The target is the phosphocarrier protein HPr from Bacillota: MEKVTVTVVNAVGLHARPASLLTKLVKGFECDIEVYKNGNDNKRHQPKSILSIMALGAVQGDKLTFEAKGKDEKEAIKAIEDFVRNGCGE

The starting antibody Fv, with heavy (HC) and light (LC) chains each numbered sequentially: VH: QVQLVQSGAEVKKPGASVKVSCKASGYPFAFLFIHWVRQAPGQGLEWMGRIFPFDGRTKYAPRLQDRVTMTRDTSTSTVYMELSSLRSEDTAVYYCARVDQMSLEYWGQGTTVTVSS VL: DVVMTQSPLSLPVTLGQPASISCKSSQSLVNSEGLNALNWFQQRPGQSPRRLIYWASNRASGVPDRFSGSGSGTDFTLKISRVEAEDVGVYYCMQHLQTPHTFGQGTRLEIK

Predicted starting complex, target first:
């Protein structure tokens, strides 16, 4: 299992286009991926689901923890970290 | 091992166009911006623009926006920068760079473009 | 456009001594999260630029701890605590608060 905590830096957060792009990115990996925000590990979302990511309600400044479990877990976590740290395509 | 490998040096006449390529490897190409920066001989750095390879969306420096075009080919993980109506002051080294932390962490090796009559 | 002004433009330094480079922006670089959208780059002779500092004060991976960045708003400083021969080159600040992204004019560091 690999994990990373990363801060949302783009002004619009994980709504609409950023959420769609994140979902498309993570669907390219085979591992199982979950995300939660601001340390609330009891309320987990599936970034491979755009509806689940929209429901996460992440905004600029939120800290997101992604956990990946599977063959390509390291690659997935690195790609997600790079994407979010760089503004989710904004 | 992120890598950006650029096409070779070009010599052009005024009024021509040049198209420089930048092949990316070692990361999911479509999901991070690629920027272009140029440097005239003995001078500082000038930001030219950026492209988001997933959908090809661009932003150009206003000074150049009527002459610069940035494109990509996702099947070859390559971005292109084309500068038209070349002038002698376009003589420069042209760099592609990948973003990290909204900064430019990984730089290509540079492509020298010489515009002379 | 945001104008970035560096000083000095030429900085001769004795080996082992500290160096300090100033970068001033024509407007505040603080974003809506309170972060300063300011980077520092080093360009050694004949090489591509290399990132040193991002978000004004964070050292990039592989950058020696003798490099540090500080400042906020419009006034920023890059410091080298003890200059080494490998530090020769040109140093640039860059703002990324808004497009076009803009660089300072560069500071040439030389060993005297």
């Amino acid at each position: 299992m690999e994990k990373v905590t990363v801060t949302v830096v783009n002004a619009v957060g994980l709504h609409a286009r950023p959420a769609s792009l994140l979902t498309k990115l993570v669907k390219g990996f085979e591992c199982d991926i979950e995300v939660y925000k601001n340390g609330n590990d009891n309320k987990r979302h599936q970034p491979k689901s755009i509806l689940s990511i929209m429901a996460l309600g992440a905004v600029q400044g939120d800290k997101l923890t992604f956990e990946a479990k599977g063959k390509d877990e390291k690659e997935a976590i690195k790609a997600i970290e790079d994407f979010v740290r760089n503004g989710c395509g904004e | 091992q992120v890598q950006l490998v650029q096409s070779g040096a070009e010599v052009k006449k005024p009024g021509a166009s040049v198209k420089v390529s930048c092949k990316a490897s070692g990361y999911p190409f479509a999901f991070l911006f690629i920027h272009w920066v140029r440097q005239a001989p003995g001078q500082g750095l000038e930001w030219m623009g950026r492209i988001f390879p997933f959908d090809g969306r661009t932003k150009y420096a206003p000074r150049l926006q009527d002459r610069v075009t940035m494109t990509r080919d996702t099947s070859t993980s390559t971005v292109y920068m084309e500068l038209s109506s070349l002038r002698s002051e376009d003589t420069a080294v042209y760099y592609c760079a990948r973003v990290d932390q909204m900064s430019l962490e990984y730089w290509g090796q540079g492509t020298t473009v010489t515009v002379s009559s | 456009d945001v104008v970035m002004t560096q000083s000095p433009l030429s900085l001769p330094v004795t080996l082992g001594q500290p160096a300090s480079i100033s970068c001033k922006s024509s407007q505040s670089l603080v974003n809506s999260e309170g972060l300063n959208a300011l980077n520092w780059f080093q360009q050694r002779p004949g090489q591509s630029p290399r990132r040193l500092i991002y978000w004004a004060s964070n050292r990039a991976s592989g950058v020696p701890d003798r490099f540090s960045g500080s400042g906020s708003g419009t006034d920023f400083t890059l410091k080298i605590s003890r200059v080494e021969a490998e530090d020769v080159g040109v140093y640039y600040c860059m703002q990324h608060l808004q497009t076009p992204h803009t660089f300072g004019q560069g500071t040439r560091l030389e060993i005297k």

Every structure and outcome here is a computed prediction, and no binding has been measured.

Problem: HC F33, in CDR-H1, rests against target loop residues G89 and E90. Is the HC F33V variant predicted to bind less well than its parent, the starting design?

Solution: Yes, less well. Valine makes no steady target contact, and HC R57 loses its hydrogen bond to the backbone of target G89. The short, branched side chain probably cannot reach the loop.

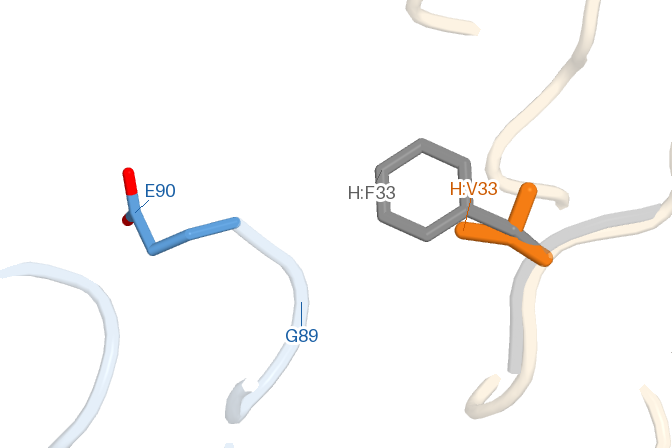
HC F33V beside target G89 and E90, with the old side chain gray, the new one orange and the target residues blue. These views use one predicted model apiece and draw its polar contacts as dashes; the description keeps to bonds found in a majority of the models.

Problem: HC F31, in CDR-H1, packs against K24, L25 and F83 on the target's helices. Say whether HC F31L raises predicted binding.

Solution: It doesn't; it lowers it sharply. The variant has no reliable pose, so its contacts are unknown. Leucine is still hydrophobic, which suggests that the ring's size or flat shape matters.

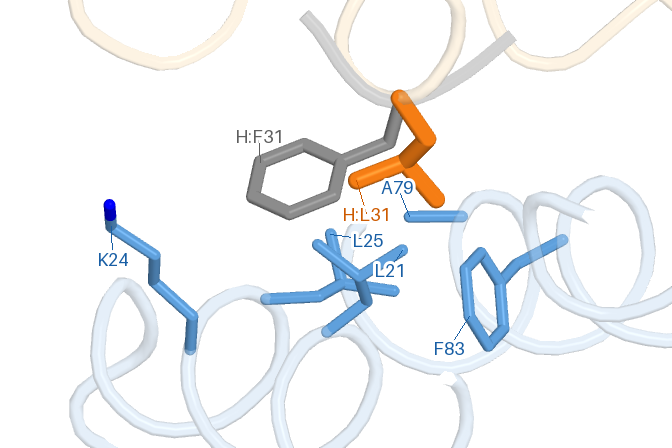
HC F31L with target L21, K24, L25, A79 and F83.

Problem: HC F54, in CDR-H2, lies against target helix residues L21 and K24. Does HC F54I help or hurt modelled binding?

Solution: Neither, so the parent stays. Isoleucine keeps the contact with target L21 and gives up K24. Hydrophobic contact with that leucine may be most of what this position supplies.

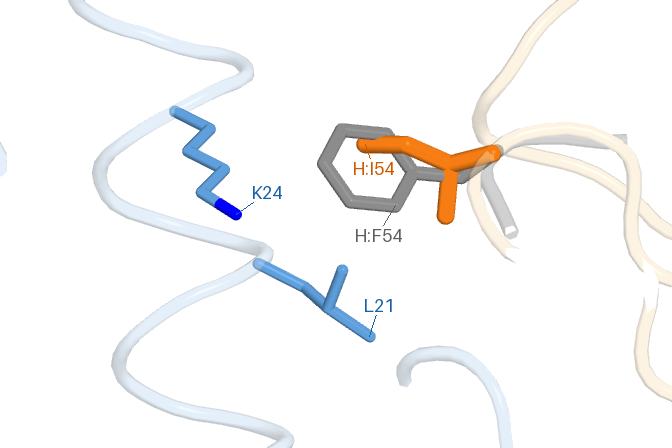
HC F54I with target L21 and K24.

Problem: HC Q101, in CDR-H3, leans on target R85 and makes a backbone hydrogen bond to target N86. Does HC Q101Y make the predicted association less stable?

Solution: No, it becomes more stable, and this variant becomes the parent. Tyrosine keeps both interactions and adds a hydrogen bond to target R85, while HC R57 now touches target R17. A ring with a polar tip plausibly suits arginine, offering both a broad surface and a hydrogen-bond partner.

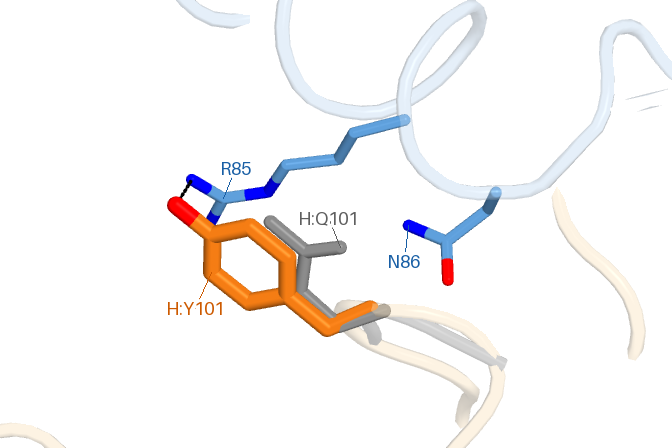
HC Q101Y with target R85 and N86.

Problem: HC L32, in CDR-H1, contacts target helix residues D82 and N86. Imagine a variant that differs from the parent only by HC L32F. How would its predicted affinity compare?

Solution: It would be much lower. Phenylalanine touches target D82 and F83 but leaves N86, and HC R57 no longer packs against target R17. The larger, rigid ring may fit poorly here and shift its neighbours.

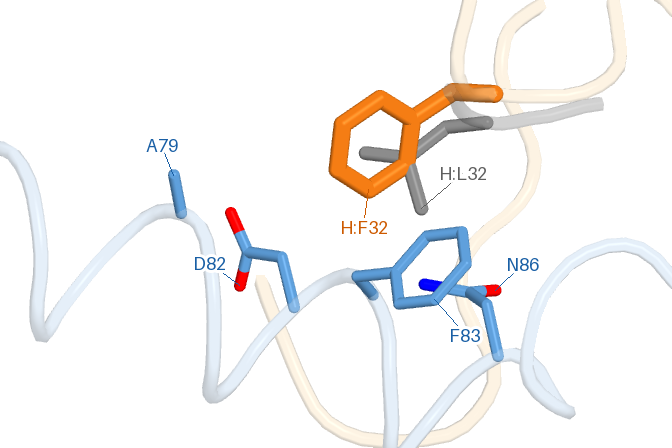
HC L32F with target A79, D82, F83 and N86.

Problem: HC F31L returns, now on the parent carrying HC Y101, and again replaces the ring that meets target K24, L25 and F83. Does it impair predicted binding?

Solution: Yes, severely. Once more the binder cannot be placed with confidence. The gain in CDR-H3 apparently cannot make up for losing this ring.

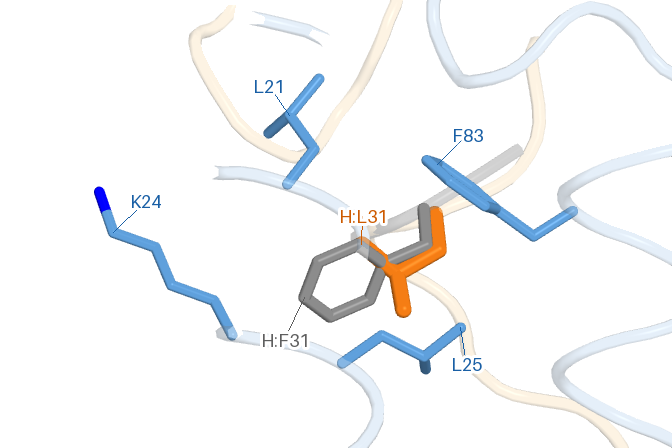
HC F31L overlaid on the parent's pose, with target L21, K24, L25 and F83.

Problem: HC F31S puts a small polar residue in place of the same ring against target K24, L25 and F83. Is this variant expected to bind less well than the parent?

Solution: Yes, far less well. No dependable arrangement of the complex emerges. Serine offers neither bulk nor much nonpolar surface, so it probably leaves this hydrophobic patch uncovered.

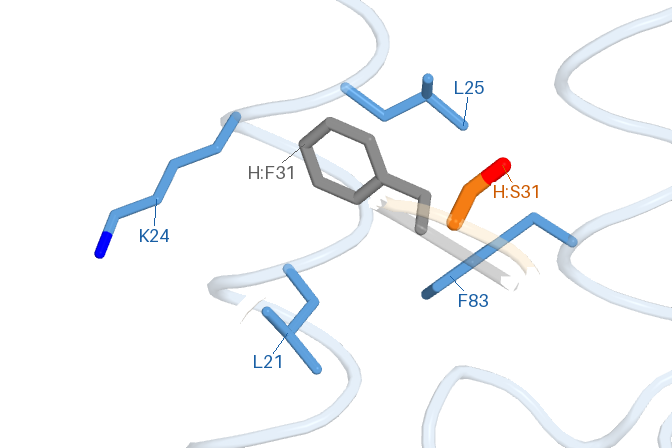
HC F31S overlaid on the parent's pose, with target L21, K24, L25 and F83.

Problem: HC R98, in CDR-H3, forms a salt bridge with target D82. Say whether HC R98N raises computed binding.

Solution: It doesn't; it lowers it greatly, and the pose is uncertain. Asparagine is shorter and neutral, so it cannot supply a salt bridge. That loss is a likely cause, though arginine might also support the shape of its own loop.

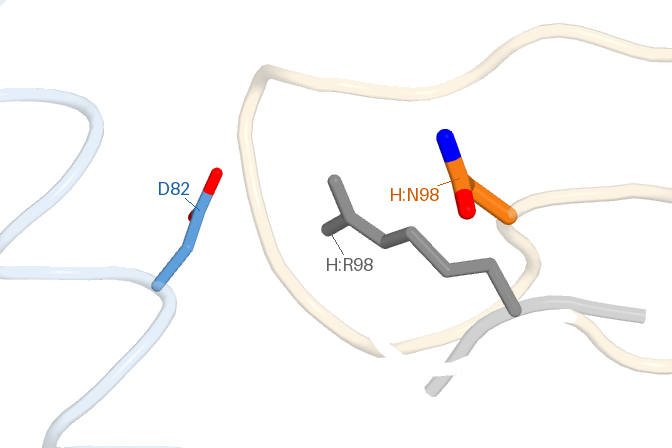
HC R98N with target D82.

Problem: HC F31Q offers a flexible amide side chain where phenylalanine meets target K24, L25 and F83. Does the swap help or hurt predicted binding?

Solution: It hurts badly, leaving no trustworthy pose. Glutamine is longer than serine, but length alone does not suffice. With leucine also failing, the simplest inference is that this patch favors a large aromatic face.

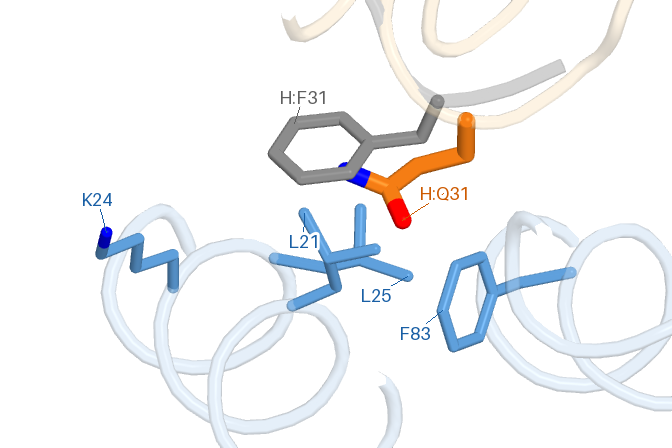
HC F31Q overlaid on the parent's pose, with target L21, K24, L25 and F83.

Problem: HC V99, in CDR-H3, sits against target N86. Does HC V99S make the modelled association less stable?

Solution: Yes, much less stable. The complex is too uncertain for new contacts to be read. A hydroxyl might seem a good partner for asparagine, but valine's compact nonpolar bulk probably matters more, either for packing or for bracing the loop.

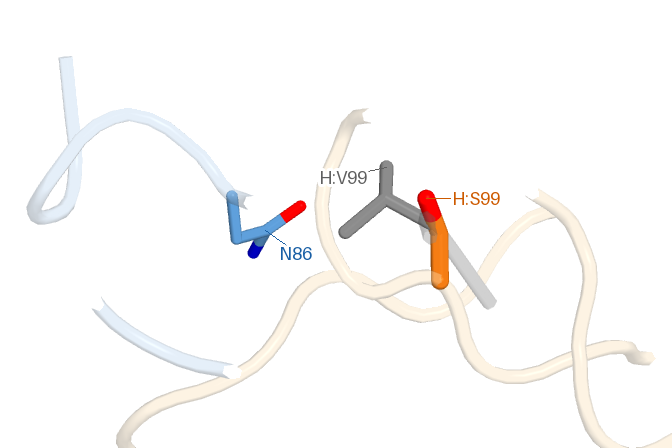
HC V99S with target N86.

Problem: Imagine changing the parent only by HC L32T, replacing the leucine that touches target D82 and N86. How would the predicted affinity compare?

Solution: It would be far lower, with no convincing placement on the target. Threonine is shorter, more polar and branched close to the backbone, so it may fail to fill the space that leucine occupies.

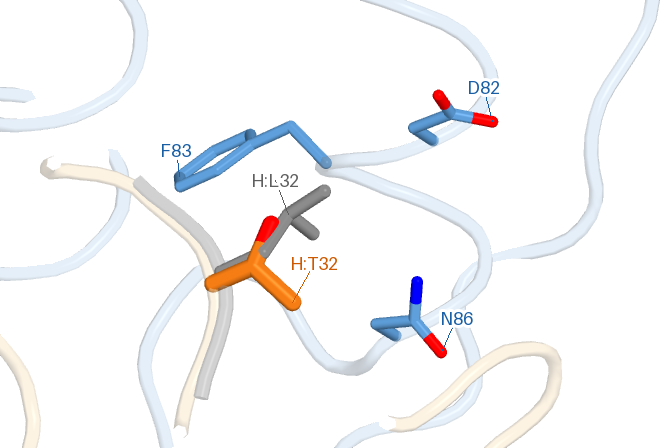
HC L32T with target D82, F83 and N86.

Problem: HC F33L exchanges the ring lying on target G89 and E90 for an aliphatic side chain. Does it impair predicted binding?

Solution: Yes, it does. Leucine only grazes target E90, although elsewhere LC E33 gains contact with target G61. Taken with the valine result, this suggests that covering the loop takes the reach and flat face of a ring.

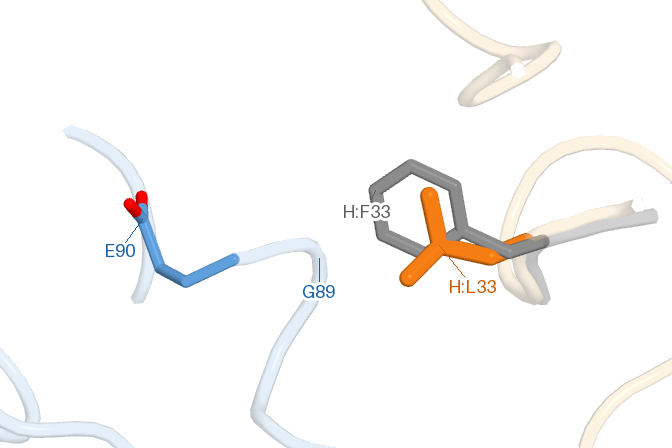
HC F33L with target G89 and E90.

Problem: HC P28, in CDR-H1, touches L25 and A79 on the target's helices. Is the HC P28W variant predicted to bind less well than the parent?

Solution: No, it is predicted to bind better, and HC W28 joins HC Y101 in the parent. Tryptophan packs against target F29 and A79. HC F31 gains contact with target L21, while HC D55 loses its salt bridge to target R17. Broader hydrophobic packing probably outweighs the lost charge pair.

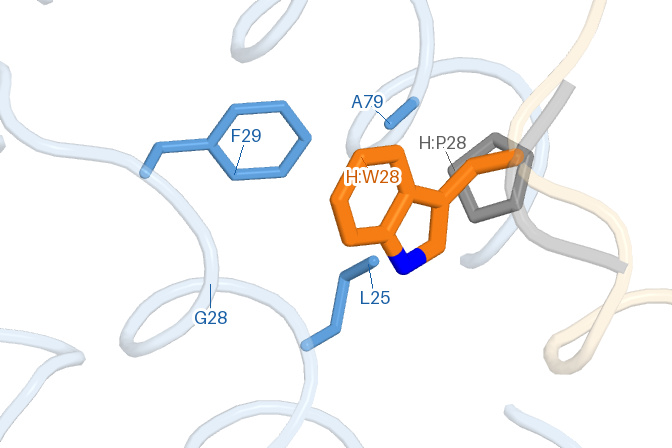
HC P28W with target L25, G28, F29 and A79.

Problem: HC L32H places a polar ring where leucine meets target D82 and N86. Say whether it raises expected binding.

Solution: It doesn't; it lowers it steeply, and the binder finds no reliable position. Phenylalanine, threonine and histidine all do poorly here, which points to a close fit around leucine's shape and nonpolar character, even beside polar target residues.

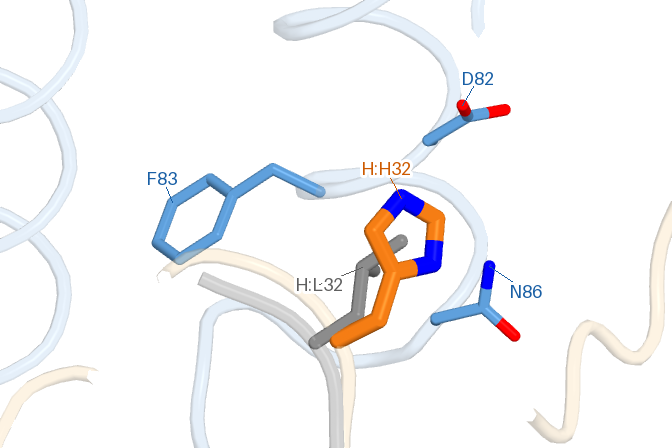
HC L32H overlaid on the parent's pose, with target D82, F83 and N86.

Problem: HC V99H brings a larger side chain to the spot where valine touches target N86. Does it help or hurt computed binding?

Solution: It hurts. Histidine still lies against target N86, so the contacts alone do not explain the decline. Both serine and histidine fall short, consistent with a preference for a compact, nonpolar residue.

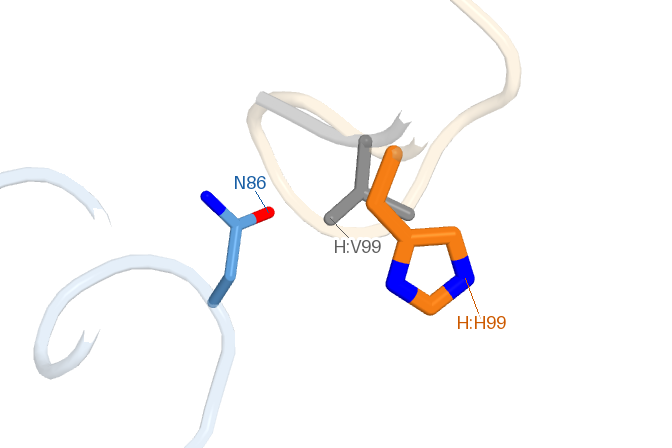
HC V99H with target N86.

Problem: LC E33, in CDR-L1, contacts target Q60 and G61 and hydrogen-bonds to the latter's backbone. Does LC E33M make the predicted association less stable?

Solution: No, it becomes far more stable, and the swap is carried into the parent. Methionine gives up the interactions with target G61, keeps Q60 and reaches V9. Its flexible, nonpolar chain likely suits that valine and avoids the cost of partly burying a charge.

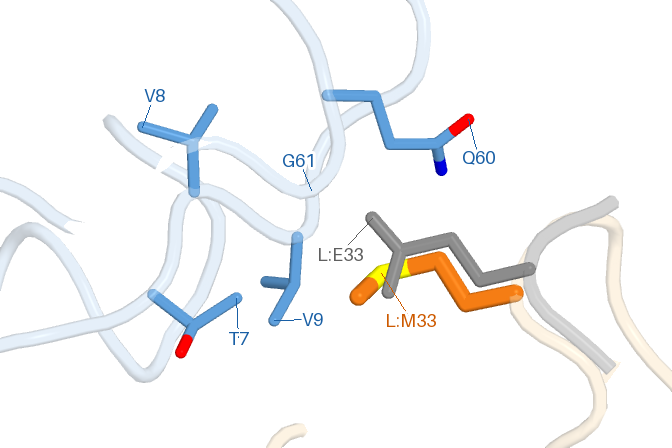
LC E33M with target T7, V8, V9, Q60 and G61.

Problem: HC D100, in CDR-H3, forms a salt bridge with target R85 and a hydrogen bond with target N86, but sits near the like charge of target D82. Imagine a variant differing only by HC D100L. How would its predicted affinity compare?

Solution: It would be much lower than the parent's. Leucine merely brushes target N86. HC M102 loses contact with target G87, while LC M33 picks up target G61. The lost polar bonds probably matter more than any relief from charge repulsion.

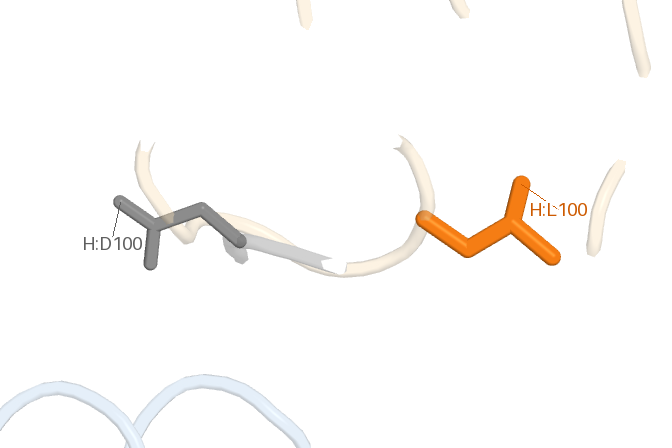
HC D100L, with the parent binder overlaid on the variant's pose.

The best design in the series carries HC P28W, HC Q101Y and LC E33M. Its interface is modelled with confidence, and it is predicted to bind far better than the start.

Its sequence is: VH: QVQLVQSGAEVKKPGASVKVSCKASGYWFAFLFIHWVRQAPGQGLEWMGRIFPFDGRTKYAPRLQDRVTMTRDTSTSTVYMELSSLRSEDTAVYYCARVDYMSLEYWGQGTTVTVSS VL: DVVMTQSPLSLPVTLGQPASISCKSSQSLVNSMGLNALNWFQQRPGQSPRRLIYWASNRASGVPDRFSGSGSGTDFTLKISRVEAEDVGVYYCMQHLQTPHTFGQGTRLEIK

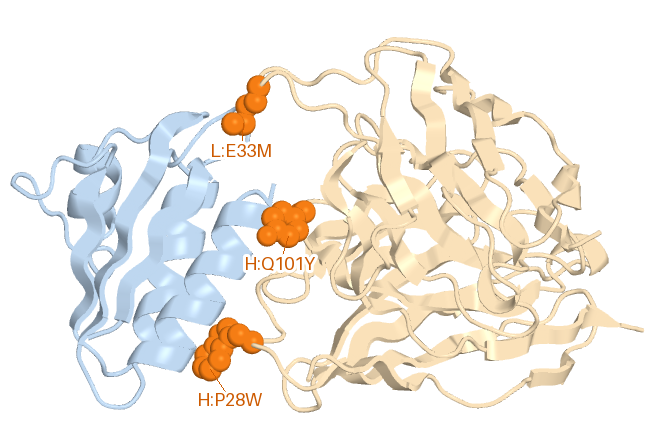
The whole final complex, with the target pale blue, the binder pale orange and the side chains that differ from the start as orange spheres.

The predictions favor a binder that covers HPr's hydrophobic patch with aromatic rings: tryptophan at HC 28, which in the final model meets target L25, F29 and A79, and phenylalanine at HC 31 against target L21, K24, L25 and F83. Phenylalanine is also preferred at HC 33, over target G89 and E90. HC 54 is more forgiving, accepting isoleucine as well as phenylalanine.

Along the target helix bearing D82, R85 and N86, they favor close fit and matched polar groups: leucine at HC 32, valine at HC 99, aspartate at HC 100 and tyrosine at HC 101. Arginine is preferred to asparagine at HC 98, although its salt bridge is not seen in the final model. At LC 33, nonpolar methionine beside target V9 and Q60 is strongly preferred to glutamate.

The swaps to avoid, on these predictions, are those that remove the rings at HC 31 or HC 33, change the size or polarity of HC 32 or HC 99, or neutralize HC 98 or HC 100.